# Nanobody mutations against an expressed protein from Schizophyllaceae

Target, an expressed protein from Schizophyllaceae: MPCAFRLSVIVGPHLPNFGREGYAPTDLDWIHKDVDRDADVYLRVFRATEGGPSGNHWSADWRVGAMADGPMLAGLSAIRKLEVQQDPGHTHLTNWGPRTGMVDMMTAAAQDAFFLGRLSLPQRKHLERIAAWEPVRVPDGIWNCQHWLKSVLKKAVEAGLLEAETVARAVTAAAMVPNRKVTQAERDLGKNRYIL

Starting nanobody (VHH), numbered sequentially: QVQLVESGGGSVQPGESLRLSCQASGRGFIIIAMAWYRQAPGKQRELVARIFDDGSTNYGDSAWGRFTISRDNTRNTVYLQMTSLNVEDTAVYYCNGLVLRLDFPGRQFDYWGRGTQVTVSS

Every structure and binding outcome here was a computed prediction, not a measurement.

Candidate 1. R50I replaced a CDR2 arginine that only grazed target Thr26 and Trp30. The candidate was superior by the score to the starting design and became the reference, the design on which further mutations were made. Ile50 packed against target Trp30, and a compact hydrophobic side chain probably suited the indole ring better than a long, charged one. Elsewhere, binder Pro105 gained contact with target Ala109, while binder Gln108 left target Gly101.

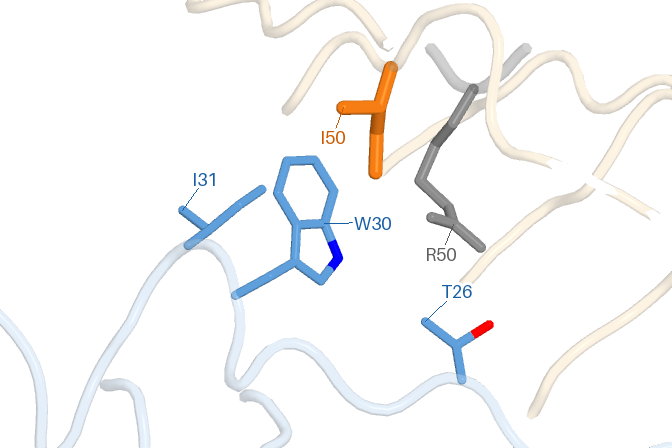
R50I beside target Thr26, Trp30 and Ile31, with the old side chain in gray, the new one in orange and target residues in blue. Throughout, dashed lines are the polar contacts of just the one model drawn; a bond that most other predictions lack is treated as absent in the text.

Candidate 2. D110G removed a CDR3 aspartate that rested against target Pro25 and Thr26 and hydrogen-bonded to both the backbone and side chain of Thr26. By the score, the result was far inferior to the reference. No reliable pose emerged, which suggested that the aspartate anchored the loop, although glycine's flexibility may also have contributed.

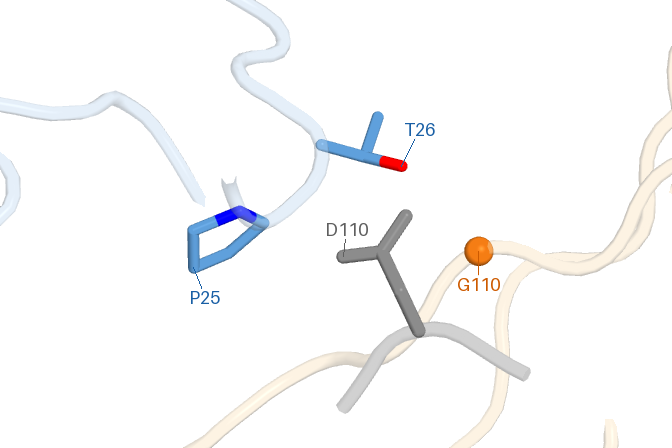
D110G with target Pro25 and Thr26.

Candidate 3. F104L shortened a CDR3 phenylalanine that had no consistent target contact in the reference. The score was essentially unchanged, and the mutation was not kept. Leu104 found no steady partner either, so the ring seemed dispensable. Small changes appeared elsewhere, including a new hydrogen bond from binder Asn96 to target Thr26 and a lost one from the backbone of binder Leu102 to target Arg180.

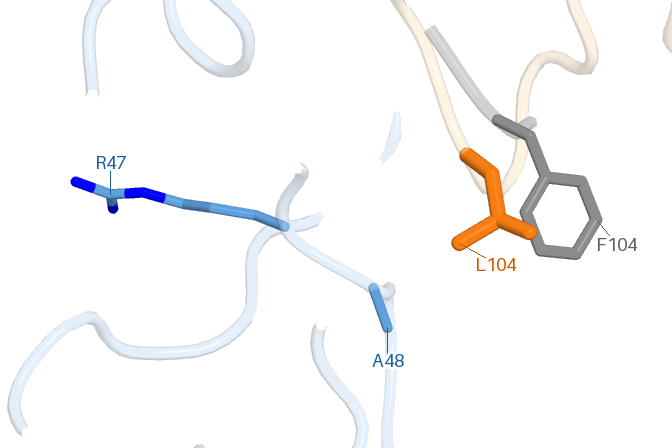
F104L near target Arg47 and Ala48.

Candidate 4. G106I/D110Q changed two CDR3 residues: Gly106, which lightly touched target Phe46 and Val103, and Asp110, which held target Pro25 and Thr26. The pair proved far inferior by the score, and the binder could not be placed with confidence. Glutamine can form hydrogen bonds but is longer than aspartate and uncharged. That was a plausible cause, though the bulk added at position 106 could not be ruled out.

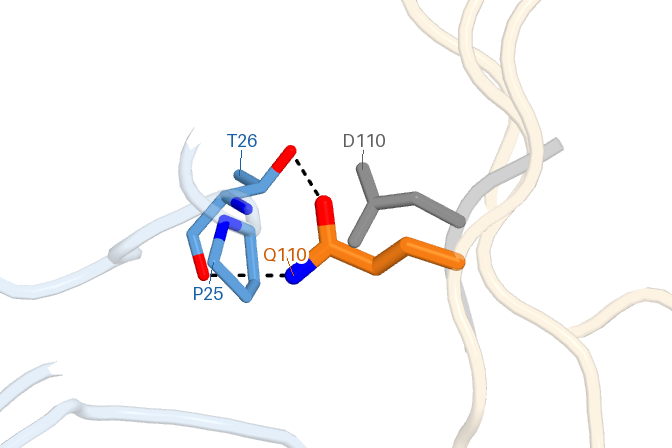
D110Q beside target Pro25 and Thr26.

Candidate 5. N58T/L102R altered CDR2 Asn58, which lay against target Trp30 and Ile31, and CDR3 Leu102, whose backbone hydrogen-bonded to target Arg180. This candidate was inferior by the score. Arg102 kept that bond, packed against target Glu186 and hydrogen-bonded to its backbone. However, Thr58 retained only Trp30, and binder Pro105 lost target Ala109. The lost packing may have outweighed the gains, but neither mutation was tested alone.

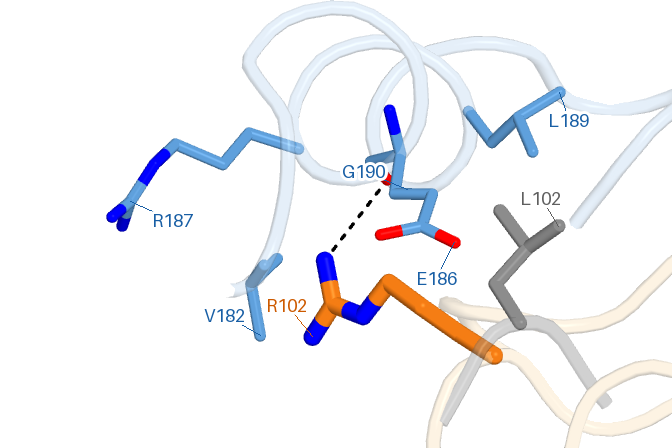
L102R among target Val182, Glu186, Arg187, Leu189 and Gly190.

Candidate 6. D110T put threonine in place of the CDR3 aspartate that hydrogen-bonded to target Thr26 and touched Pro25. The score marked it as far inferior, and the prediction gave no trustworthy pose. A neutral hydroxyl on a branched side chain apparently could not stand in for the carboxylate.

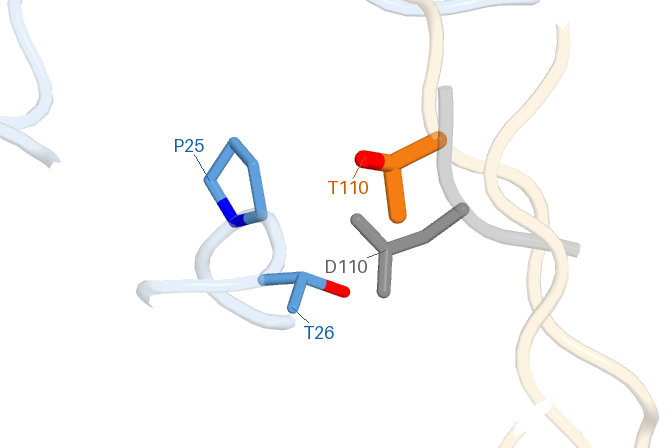
D110T next to target Pro25 and Thr26.

Candidate 7. D53W introduced a large aromatic residue in CDR2, where Asp53 had only brushed target Leu76 and Leu196. It came out about level with the reference and was set aside. Trp53 packed against target Leu76, Tyr194 and Leu196, while binder Pro105 lost target Ala109. The indole looked chemically suited to this hydrophobic patch, yet the added contact brought no net predicted benefit.

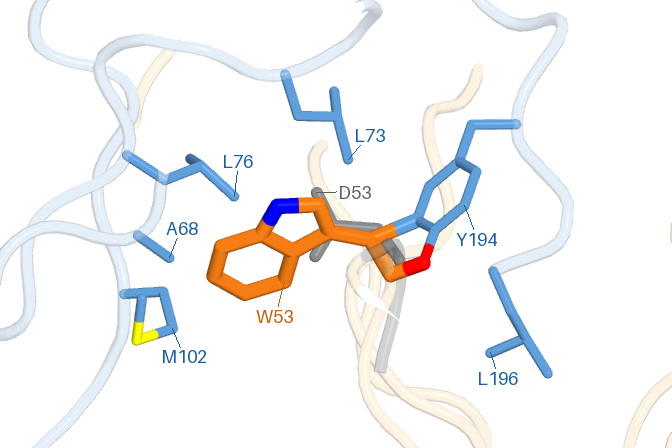
D53W with target residues including Leu76, Tyr194 and Leu196.

Candidate 8. L102I moved the side-chain branch of the CDR3 leucine whose backbone bonded to target Arg180. The score hardly moved, so the reference stayed. Ile102 lay against target Glu186 and Arg187 but lacked the Arg180 bond, and binder Pro105 again lost target Ala109. Gains and losses may have roughly cancelled.

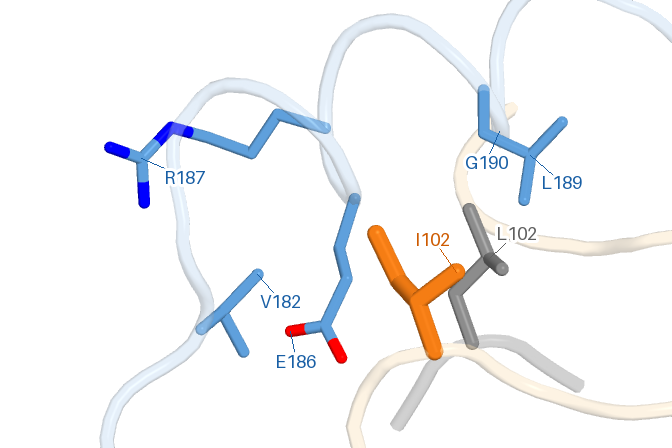
L102I near target Val182, Glu186 and Arg187.

Candidate 9. P105F replaced the CDR3 proline that sat against target Ala109 and Arg180. By the score, the candidate was comparable to the reference, and it was not carried forward. Phe105 kept both partners and added target Thr107 and Glu186, while binder Arg107 gained target Phe46. Broader packing did not seem to be what this part of the loop lacked.

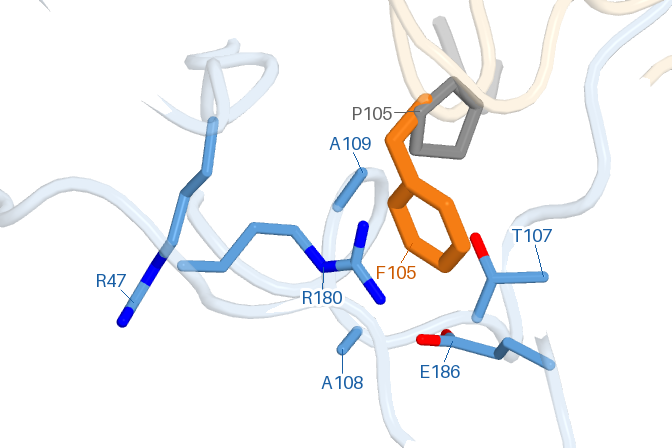
P105F with target Thr107, Ala109, Arg180 and Glu186.

Candidate 10. N96I/D110W changed two CDR3 residues facing target Thr26: Asn96 made marginal contact, while Asp110 hydrogen-bonded to it and also touched target Pro25. The outcome was far inferior by the score, with no dependable model of the complex. Earlier substitutions suggested that losing Asp110 was enough to explain this, so the effect of N96I remained unknown.

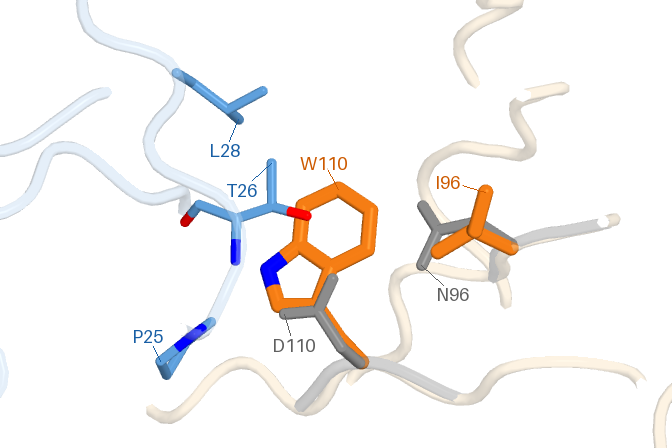
N96I/D110W laid onto the earlier design's pose, with target Pro25, Thr26 and Leu28.

Candidate 11. D110E lengthened by one methylene the CDR3 acid that engaged target Pro25 and Thr26. It was inferior by the score, though less severely than the other variants at this position. Glu110 preserved the packing and the hydrogen bonds to Thr26. The carboxylate thus appeared to sustain the pose, while the shorter aspartate probably positioned it with less strain or less loss of flexibility.

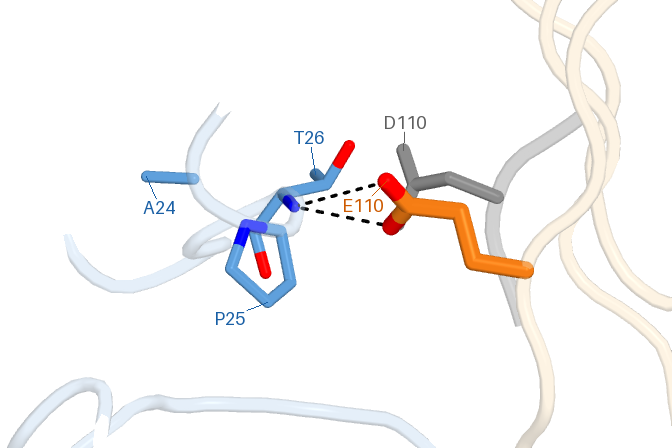
D110E beside target Ala24, Pro25 and Thr26.

Candidate 12. L98Q placed a polar amide where CDR3 Leu98 had packed against target Thr26 and Leu28. This single mutation was far inferior by the score and left the binder's placement uncertain. Leucine likely supplied an important nonpolar contact next to the Asp110 site, where burying an amide without hydrogen-bond partners would be costly.

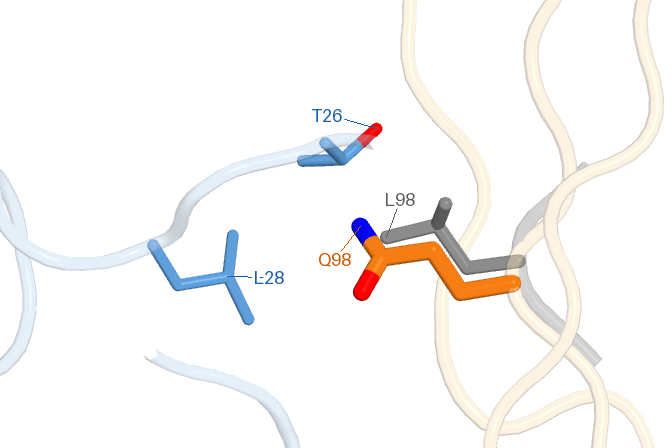
L98Q with target Thr26 and Leu28.

Candidate 13. Q108N shortened a CDR3 glutamine that hydrogen-bonded to the backbone of target Met102. Superior by the score, it became the reference, with R50I retained. Asn108 kept the bond and also packed against target Gly101 and Met102. The pose shifted: the backbone of binder Gly106 bonded to target Lys81, and binder Arg107 bonded to the backbone of target Gln86 while losing its packing on His57. The shorter amide may have drawn the loop closer to the target strand.

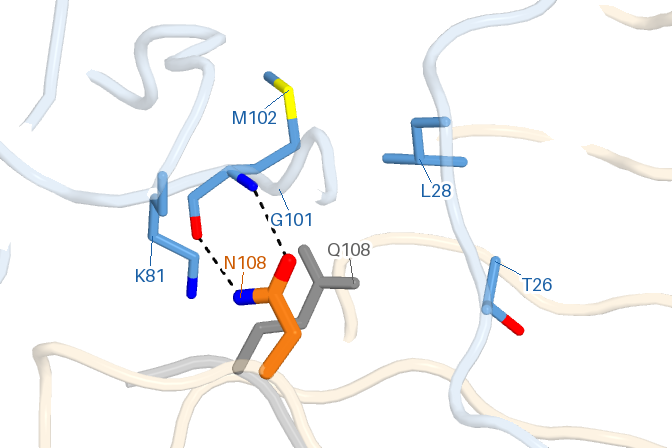
Q108N near target Lys81, Gly101 and Met102.

Candidate 14. I31T/P105G combined a change at CDR1 Ile31, which had no stable target contact, with one at CDR3 Pro105, which touched target Ala109. The pair was superior by the score, and both mutations entered the reference. Gly105 formed a backbone-to-backbone hydrogen bond with target Arg47, whereas Thr31 only skimmed target Tyr194 and Leu196. In the shifted pose, binder Ile30 met target Leu189, binder Arg27 met target Lys191 despite their like charges, and the recent bonds to target Lys81 and Gln86 disappeared. Glycine may have freed the backbone to pair with the target, but the credit could not be divided between the mutations.

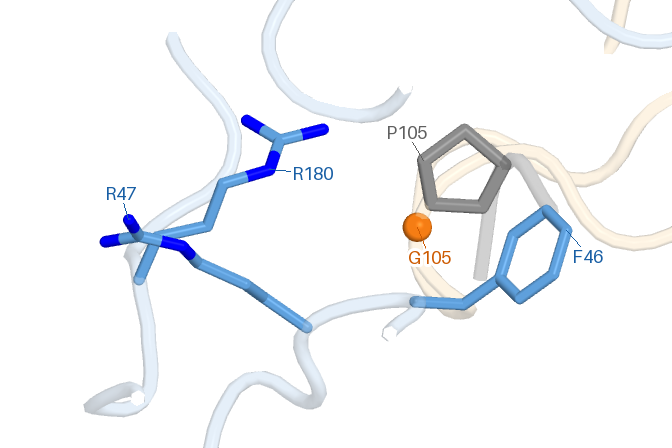
P105G with target Phe46, Arg47 and Arg180, the earlier binder laid onto the candidate's pose.

Candidate 15. L100F enlarged a CDR3 leucine in glancing contact with target Leu76, Met102 and Asp104. The score placed it as inferior to the reference. Phe100 packed against target Leu76, Met102 and Val103, and binder Phe29 and Asn58 also gained contacts, but binder Leu98 lost target Leu28. Accommodating the ring may have disturbed a contact more valuable than those it added.

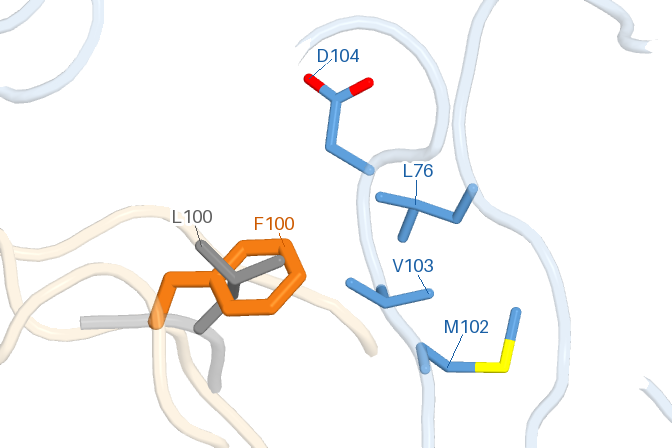
L100F among target Leu76, Met102, Val103 and Asp104.

Candidate 16. F52L trimmed a CDR2 phenylalanine that leaned on target Leu28 and Ile31. The candidate was superior by the score and was adopted as the reference. Leu52 packed against target Trp30 and Ile31, and the pose moved so that binder Arg107, Asn108 and Phe109 all engaged target Gln85. Packing on target Leu189 and Lys191 was lost, as was a salt bridge between binder Asp53 and target Arg193. The smaller side chain possibly let the binder settle in a way that favored CDR3.

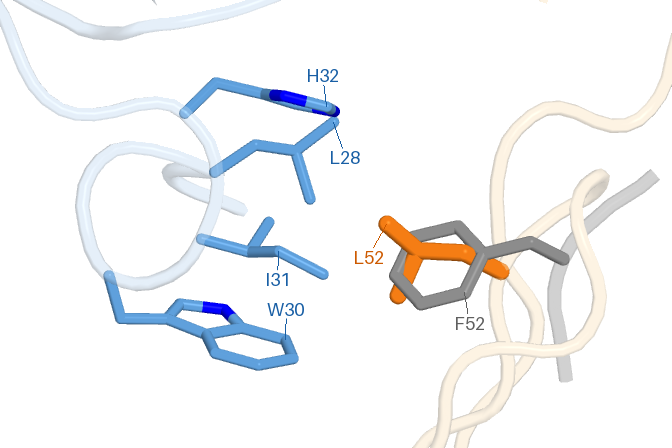
F52L beside target Leu28, Trp30, Ile31 and His32.

Candidate 17. R107G removed a CDR3 side chain that lay against target Phe46 and His57 and hydrogen-bonded to target Gln85. The result was inferior by the score. Gly107 kept only a faint contact with Phe46. Arginine had probably contributed both through its reach across the aromatic residues and through its polar tip.

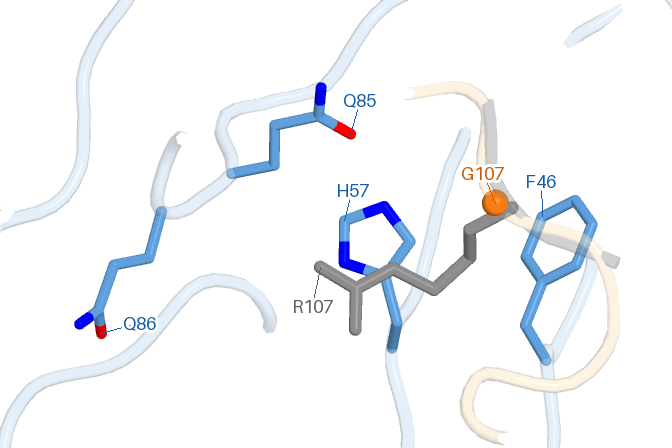
R107G with target Phe46, His57, Gln85 and Gln86.

Candidate 18. L102F/N108Q enlarged CDR3 Leu102, which touched target Glu186 and bonded through its backbone to target Arg180. It also restored glutamine at binder Asn108, which hydrogen-bonded to target Gln85 and the backbone of target Met102. By the score, the combination was far inferior. Phe102 kept its partners and added target Thr107 and Leu189, but Gln108 retained only the Met102 bond. As the pose shifted, CDR1 gained contacts, while binder Arg107 and Phe109 lost target Gln85 and binder Leu52 lost target Trp30. These losses probably dominated, although neither mutation could be blamed alone.

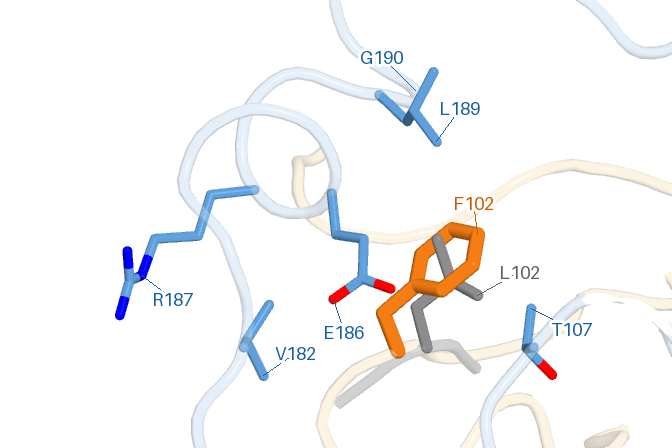
L102F near target Thr107, Glu186 and Leu189.

The best design was candidate 16, carrying I31T/R50I/F52L/P105G/Q108N. It was far superior to the starting design by the score, and its interface was predicted with confidence.

Final sequence: QVQLVESGGGSVQPGESLRLSCQASGRGFITIAMAWYRQAPGKQRELVAIILDDGSTNYGDSAWGRFTISRDNTRNTVYLQMTSLNVEDTAVYYCNGLVLRLDFGGRNFDYWGRGTQVTVSS

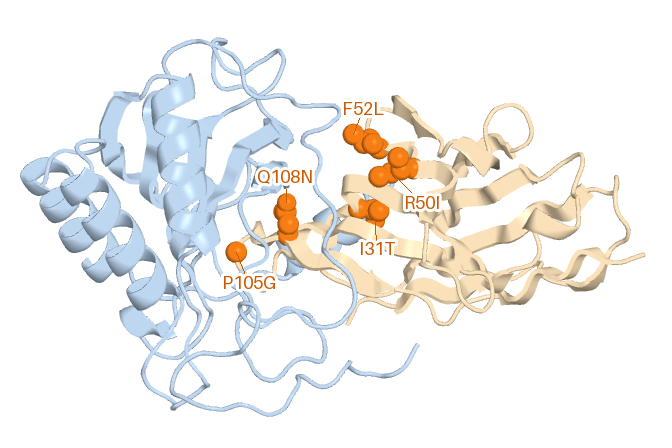
The whole final complex, with the target in pale blue, the binder in pale orange and the side chains that differ from the start as orange spheres.

The predictions favored, above all, a hold on the target segment from Pro25 to Ile31. This called for a short acid, binder Asp110, to hydrogen-bond with target Thr26, and a nonpolar Leu98 against target Thr26 and Leu28. Around target Trp30, medium-sized aliphatic residues were preferred at binder positions 50 and 52, with Asn58 alongside.

Elsewhere in CDR3, the predictions favored the short amide of Asn108 at the backbone of target Met102, and the long Arg107 reaching target Phe46, His57 and Gln85. Binder Gly105 and Thr31 were supported only as a pair. The final model also placed binder Gln39, Arg45 and Trp112 at target Tyr23, binder Phe109 and Tyr111 at target Pro88, and binder Gly26, Phe29 and Asn76 at target Tyr194, but none of these positions was varied.

For predicted binding, the changes to avoid were replacing Asp110, even with glutamate, making position 98 polar, stripping the side chain from Arg107 and putting phenylalanine at position 100. N58T/L102R and L102F/N108Q were also disfavored. Large aromatics at binder positions 53 and 105 added contact without benefit, so the predictions seemed to reward side chains of the right length and polarity more than extra bulk.